A proline stands at the start of a helix in the target, a MarR family transcriptional regulator from Paenibacillus, offering a small nonpolar ring beside a loop. Around it lie greasy side chains, charged groups and backbone atoms, each a possible partner for a 73-residue helical minibinder.

Target sequence: MRNNIIEELSEHFMIIMPLLQKKIFDSISAEEIPPVRLSPASGRVLILLHELRRAIVSDLSEQLNISRPNMTPLLEKLVRQELVERIPCENDRRNIYIQITPKGDWVCSEFQRVISGKIKDMLSVYDDIDLSELIVHMNKLKSILLKLPK

Starting binder: MSLKELFDQFYDQLRELYADRPGVQEALDEFEGEAFEQVKYAAKKSGNPDDKAIVRSILNDYMFFIKLFFGRR

Computed backbone of the complex, before any changes:
């Protein structure tokens, strides 16, 4: 019974996640994307710094599950594209802050704006009854997924 | 099957799946080394014996970005 519920939920996630990705991301045109070259790992570094503004390399490495040696080339790519910068830490010479630049911030904000627009477009085809049902279930799903592991 | 052999098997499947997408093929070639290093690190850190889940999770992340930034041009 518990295993059947977990298996059924797993099947729902396996259908829903690719479906949402297709509905949102397949409609994004190349002209809508900022002209940057990001690997998935470097993109995740940039997105995290968009939220944190600045961080030391060890914190980035831990939060992203990227080894410190593997962080170096990722950060070099981001610095070369002027998306992040290195700032010396005055109070701890062993650490250097990595900080998002105005260009990096703009790239992340533009991507968020494009994605948000595509989500709104996808939702606009549903009537008010369907949208009302969807928001109830999305609120419930969100509250369950935000519970901390005990 | 070794972690590298499993990674190579999944990576070859991705190359076949997107054989008609040259931008995706170039990105797969460009990012293969980086992706495998992350698979190795995740397998080492997690202690989880489910290597298939680790490889699949990381490659799903790579394919999301690759299709977005490289597959539309």
């Amino acid at each position: 019974m518990r295993n059947n519920i977990i298996e059924e939920l797993s099947e729902h996630f396996m259908i829903i996640m690719p479906l949402l990705q297709k509905k949102i991301f397949d409609s994004i045109s190349a002209e809508e994307i900022p002209p940057v070259r990001l690997s998935p790992a470097s993109g995740r570094v940039l997105i995290l710094l968009h939220e944190l503004r600045r961080a030391i390399v060890s914190d980035l490495s831990e939060q992203l599950n990227i080894s410190r040696p593997n962080m170096t080339p990722l950060l070099e790519k981001l610095v070369r594209q002027e998306l992040v910068e290195r700032i010396p830490c005055e109070n701890d010479r062993r650490n250097i802050y990595i900080q998002i630049t105005p260009k990096g911030d703009w790239v992340c904000s533009e991507f968020q704006r494009v994605i948000s627009g595509k989500i709104k477009d996808m939702l606009s085809v549903y009537d008010d009854i369907d949208l009302s049902e969807l928001i109830v279930h999305m609120n419930k799903l969100k509250s369950i997924l935000l519970k901390l592991p005990k | 099957m070794s972690l590298k052999e499993l990674f190579d098997q999944f990576y070859d499947q991705l190359r076949e799946l997107y054989a008609d997408r040259p931008g995706v093929q170039e990105a797969l070639d460009e990012f293969e080394g980086e992706a495998f290093e992350q698979v190795k690190y995740a397998a080492k850190k997690s202690g989880n014996p489910d290597d298939k889940a680790i490889v699949r999770s990381i490659l799903n992340d790579y394919m999301f970005f690759i299709k977005l930034f490289f597959g539309r041009r």

None of these binders has been made or assayed, so every structure and binding effect here is a prediction.

## Position 73

What happens when the binder's last residue gives up its charge through p.Arg73Met? The mutation is predicted to be tolerated. Arginine rests against target Ala30, while methionine finds no lasting partner, suggesting that this contact contributes little. The starting design remains the running best.

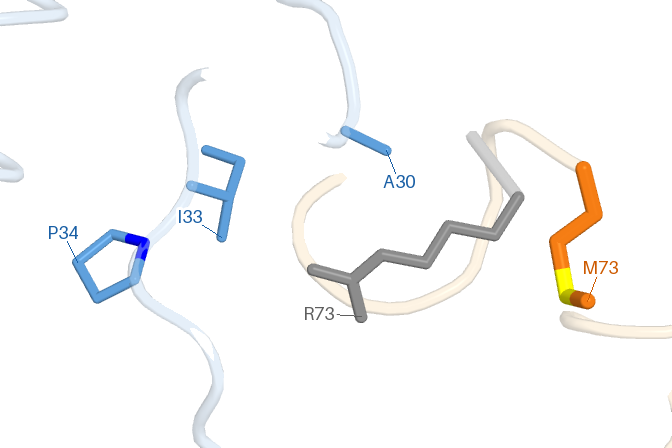
The p.Arg73Met mutation near target Ala30, Ile33 and Pro34, with the old side chain gray, the new orange and target residues blue. The close-ups each come from a single predicted structure, whose polar contacts are dashed; the discussion ignores those that don't recur across predictions.

## Positions 72 and 73

What if p.Arg72Lys accompanies p.Arg73Met in the binder's tail? Predicted binding is about the same. Lysine keeps arginine's hydrogen bonds to the backbone of target Phe25 and Ile28 and adds one to Asp26, while methionine only grazes target Arg37. Either positive side chain seems to serve, and neither mutation is kept.

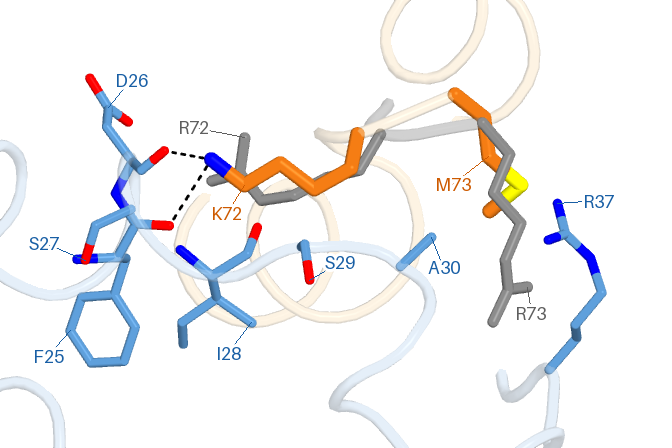
The p.Arg72Lys and p.Arg73Met mutations near target Phe25, Asp26, Ile28 and Arg37.

## Positions 31 and 72

How does the binder take p.Phe31Tyr with p.Arg72Pro? This pair is predicted to be tolerated, leaving the running best unchanged. On the second helix, tyrosine retains the contact with target Ser39 and hydrogen-bonds to the Leu38 backbone. Proline gives up the tail's hydrogen bonds, so gain and loss may cancel.

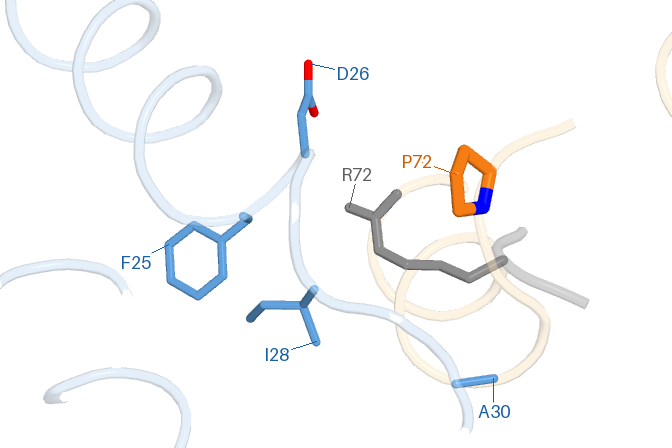
The p.Arg72Pro mutation near target Phe25, Asp26, Ile28 and Ala30.

## Positions 61 and 70

What do p.Asp61Gln and p.Phe70Tyr do on the third helix? Predicted binding is stronger, and this mutant becomes the running best. Glutamine forfeits aspartate's salt bridge to target Arg44. Tyrosine still lies against target Arg37 and adds a hydrogen bond to the Leu38 backbone. A loop's exposed backbone suits a hydroxyl, although the credit cannot be divided between the mutations.

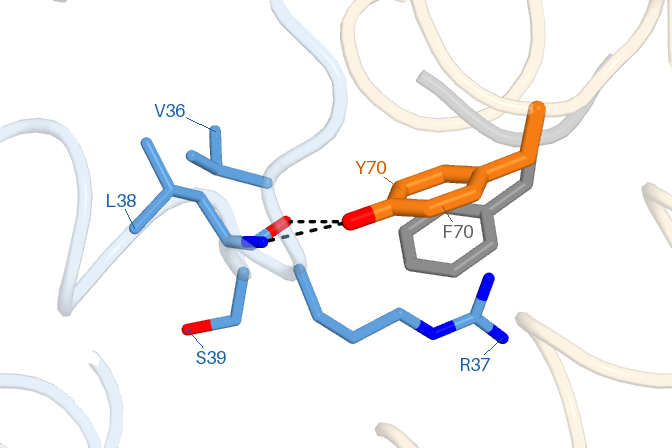
The p.Phe70Tyr mutation beside target Val36, Arg37, Leu38 and Ser39.

## Position 42

Does p.Ala42Thr matter on the second helix? It is predicted to be advantageous and is carried forward. Alanine has no steady partner and threonine merely brushes target Asn65, but binder Gln38 now hydrogen-bonds to that residue's backbone. The benefit may therefore be indirect.

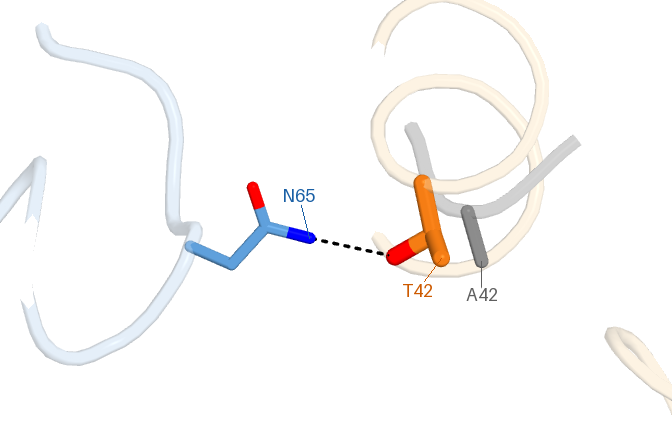
The p.Ala42Thr mutation beside target Asn65.

## Positions 64 and 65

How do the larger aromatics of p.Phe64Tyr and p.Phe65Trp fare on the third helix? Predicted binding is weaker, so both phenylalanines stay. Tyrosine keeps the contact with target Gln21, and tryptophan adds contact with target Gly43 and a hydrogen bond to the Leu38 backbone. However, binder Glu34 and Arg72 each lose a hydrogen bond to the target's backbone. Perhaps the extra bulk disturbs the surrounding fit.

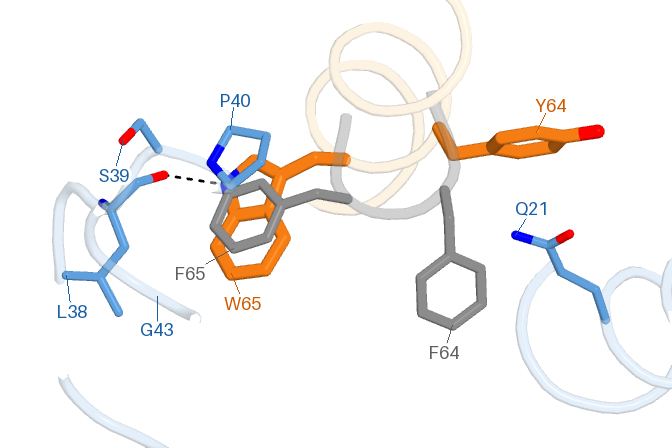
The p.Phe65Trp and p.Phe64Tyr mutations near target Gln21, Leu38, Pro40 and Gly43.

## Positions 41 and 72

What follows from p.Tyr41Glu with p.Arg72Ala? The pair is predicted to be damaging and is dropped. Tyrosine on the second helix covers target Asn65, Ile66 and Ser67, whereas glutamate hydrogen-bonds to Ser67 and Asn70. Alanine loses the tail's hydrogen bonds to the target's backbone. Since an earlier mutant tolerates that loss, the missing ring is the likelier cause.

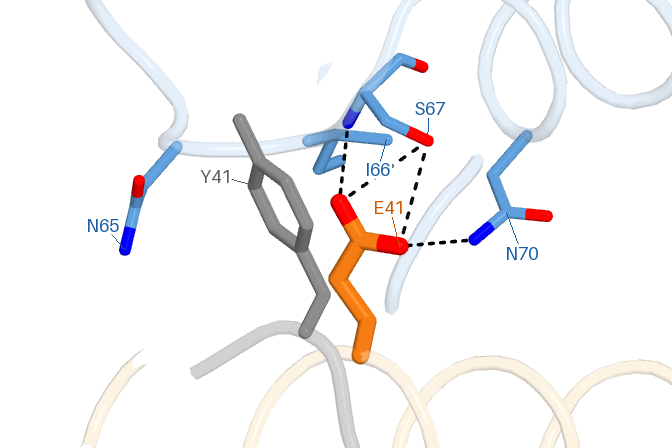
The p.Tyr41Glu mutation beside target Asn65, Ile66, Ser67 and Asn70.

## Positions 61 and 62

What becomes of the complex with p.Gln61Pro and p.Tyr62Arg? Predicted binding is far weaker, and both are discarded. Originally glutamine skims target Arg44 and tyrosine leans on target Pro40, but the mutant cannot be placed reliably. Proline may disrupt the third helix, and arginine may be repelled by the target's Arg44.

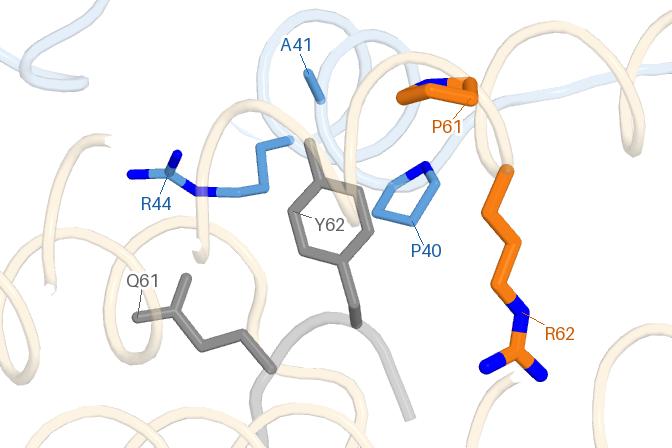
The p.Tyr62Arg and p.Gln61Pro mutations, overlaid on the earlier design's pose, near target Pro40, Ala41 and Arg44.

## Positions 68 and 72

And p.Leu68Ile together with p.Arg72Pro? These are predicted to be severely damaging and go no further. Leucine on the third helix nestles against target Phe25 and Ile28, and arginine hydrogen-bonds to their backbone, but the mutant's placement is uncertain. With Pro72 tolerated in an earlier design, suspicion falls on isoleucine, which branches closer to the backbone than leucine.

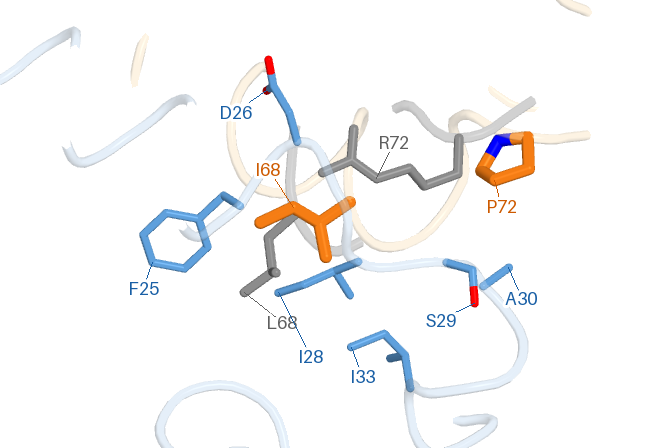
The p.Leu68Ile and p.Arg72Pro mutations near target Phe25, Ile28 and Ile33.

## Position 31

What does p.Phe31Tyr do alone? Predicted binding is weaker, so phenylalanine stays. The ring keeps target Ser39 but loses Pro40, and binder Glu34 lets go of target Ala41. The hydrogen bond to target Leu38 seen in the earlier Tyr31 mutant is absent, perhaps because binder Tyr70 now uses that backbone.

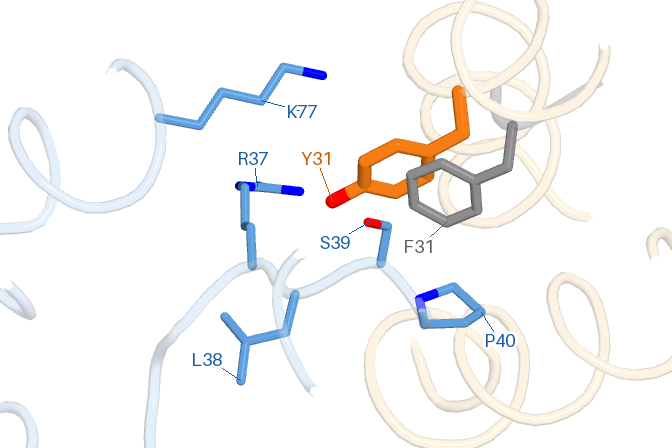
The p.Phe31Tyr mutation near target Leu38, Ser39 and Pro40.

## Positions 17 and 33

How about p.Leu17Glu on the first helix and p.Gly33Asp on the second? Together they are predicted to be advantageous, giving a new running best. Neither position steadily touches the target before or after. Binder Gln61 and Phe65 newly engage target Arg44 while some other packing is lost, but the contacts do not explain how the mutations help.

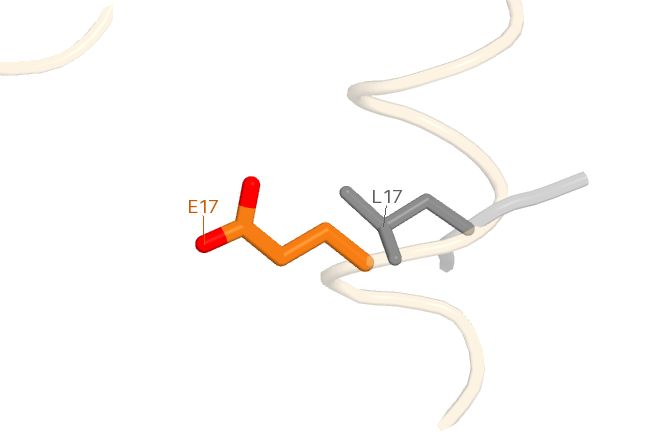
The p.Leu17Glu mutation, with no target residue near enough to draw.

## Positions 41 and 61

What comes of p.Tyr41Leu with p.Gln61Asp? Predicted binding weakens, and the running best stands. The binder shifts, with leucine only grazing target Asn65 where tyrosine spans Asn65 to Ser67. Aspartate loses glutamine's hydrogen bond to target Arg44 without recovering the original salt bridge. Opposite charges alone apparently do not ensure a pairing.

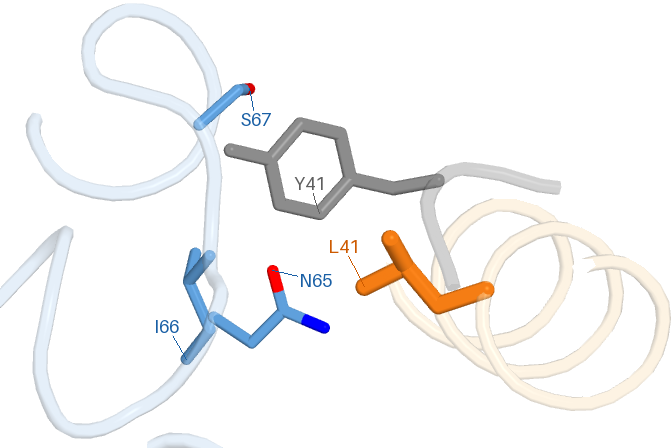
The p.Tyr41Leu mutation beside target Asn65, Ile66 and Ser67.

## Positions 62 and 67

What do p.Tyr62Trp and p.Lys67Gln bring to the third helix? Predicted binding is stronger, and both join the running best. Tryptophan covers target Ala41 as well as Pro40, while position 67 trades a hydrogen bond to target Gln21 for packing against Phe25. Binder Arg56 gains a salt bridge to target Glu11, though other polar contacts disappear. Broader coverage of nonpolar surface may help, but neither mutation is isolated.

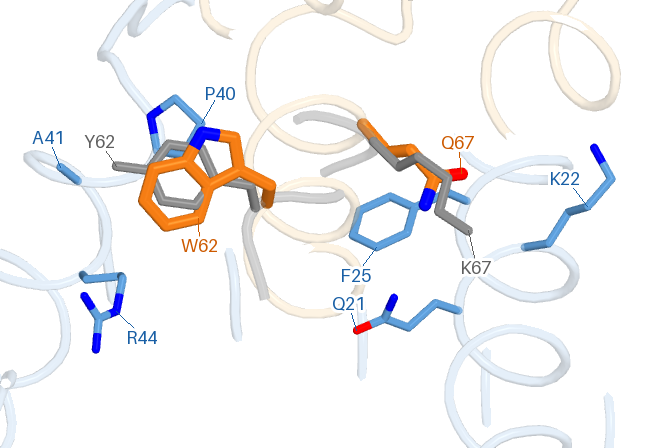
The p.Tyr62Trp and p.Lys67Gln mutations near target Gln21, Phe25, Pro40 and Ala41.

## Position 68

How much does one carbon matter in p.Leu68Val? The mutation is predicted to be severely damaging and is rejected. Valine still touches target Phe25 and Phe111, but the binder shifts and its Arg56 loses target Glu11 and Met14. Valine shares isoleucine's early branch, so both results suggest that this spot needs leucine's shape.

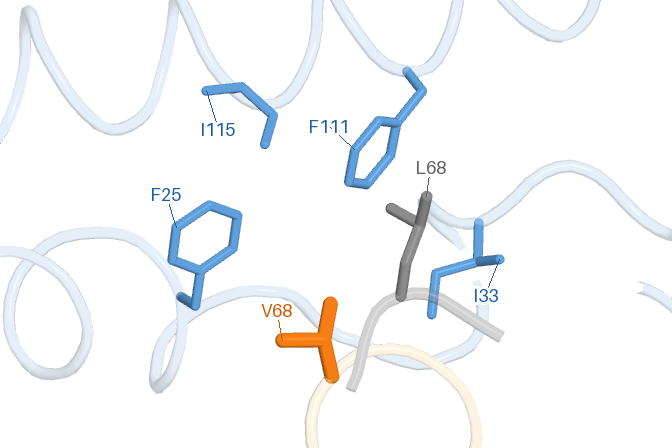
The p.Leu68Val mutation near target Phe25, Phe111 and Ile115.

## Positions 69 and 72

What is the effect of p.Phe69Glu with p.Arg72Gln? Predicted binding is weaker, and neither is retained. Phenylalanine at the third helix's end sits among target Val36, Leu38, Gly43 and Phe111. Glutamate keeps only Leu38 of these, hydrogen-bonding to its backbone, and also touches Arg37. Glutamine preserves the tail's contact with target Ala30, so replacing a greasy ring with a charge is the likelier problem.

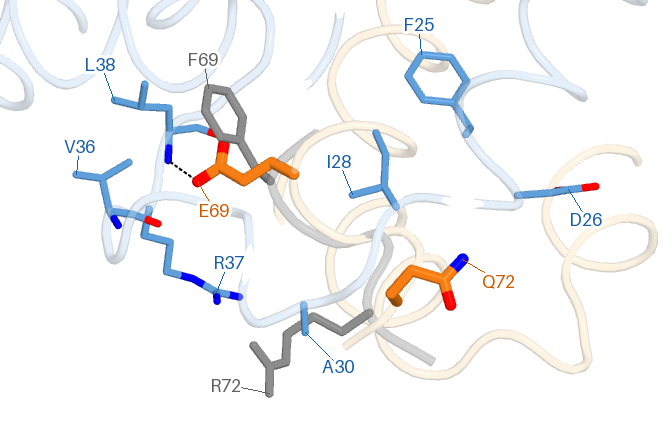
The p.Phe69Glu and p.Arg72Gln mutations near target Ala30, Val36, Arg37 and Leu38.

## Positions 37 and 64

Where do p.Glu37Asn and p.Phe64Ile lead? Predicted binding is far weaker, so neither is adopted. On the second helix, asparagine touches target Asn70 where glutamate has no steady partner. Isoleucine keeps target Gln21 but loses phenylalanine's contacts with Phe25 and Ile115. That lost nonpolar packing plausibly explains the result, though the mutations are not separated.

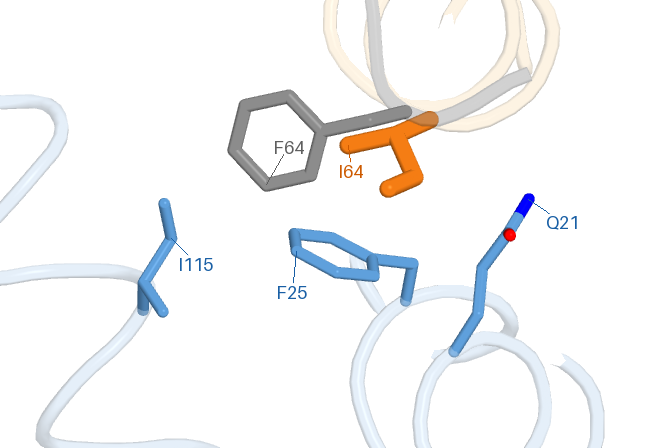
The p.Phe64Ile mutation near target Gln21, Phe25 and Ile115.

## What the target wants

The overall best carries p.Leu17Glu, p.Gly33Asp, p.Ala42Thr, p.Asp61Gln, p.Tyr62Trp, p.Lys67Gln and p.Phe70Tyr. Its interface is modelled with confidence, and its predicted binding is far stronger than the starting design's.

Final binder: MSLKELFDQFYDQLREEYADRPGVQEALDEFEDEAFEQVKYTAKKSGNPDDKAIVRSILNQWMFFIQLFYGRR

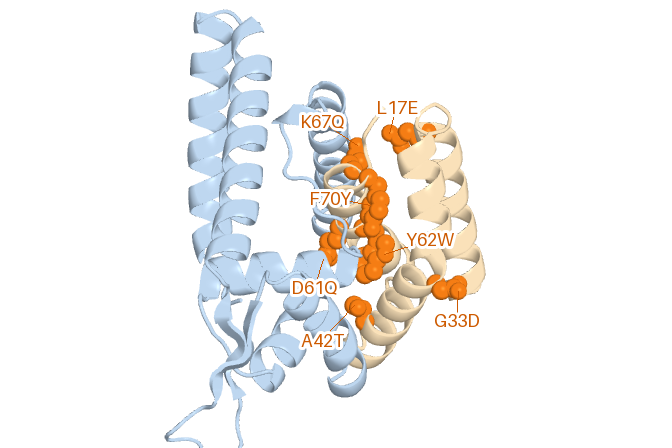
The final complex, with the target pale blue, the binder pale orange and side chains that differ from the start as orange spheres.

The predictions favor a nonpolar face on the binder's third helix. Phe64, Leu68 and Phe69 cover the target patch around Phe25 and Phe111, while Trp62 and Phe65 meet target Pro40. On the second helix, they favor Phe31 against that same proline and the ring of Tyr41 across the target's Asn65 to Ser67 loop. Polar partners complete the fit: binder Tyr70 with the target's Leu38 backbone, binder Gln38 and Gln61 with target Arg44, and binder Arg56 with target Glu11. The tail appears more forgiving.

The clearest things to avoid, by these predictions, are valine at binder position 68 and tyrosine at 31 in the improved design. Paired mutations also caution against isoleucine at 68, removing the rings at 41, 64 or 69, enlarging 64 and 65 together, and combining proline at 61 with arginine at 62.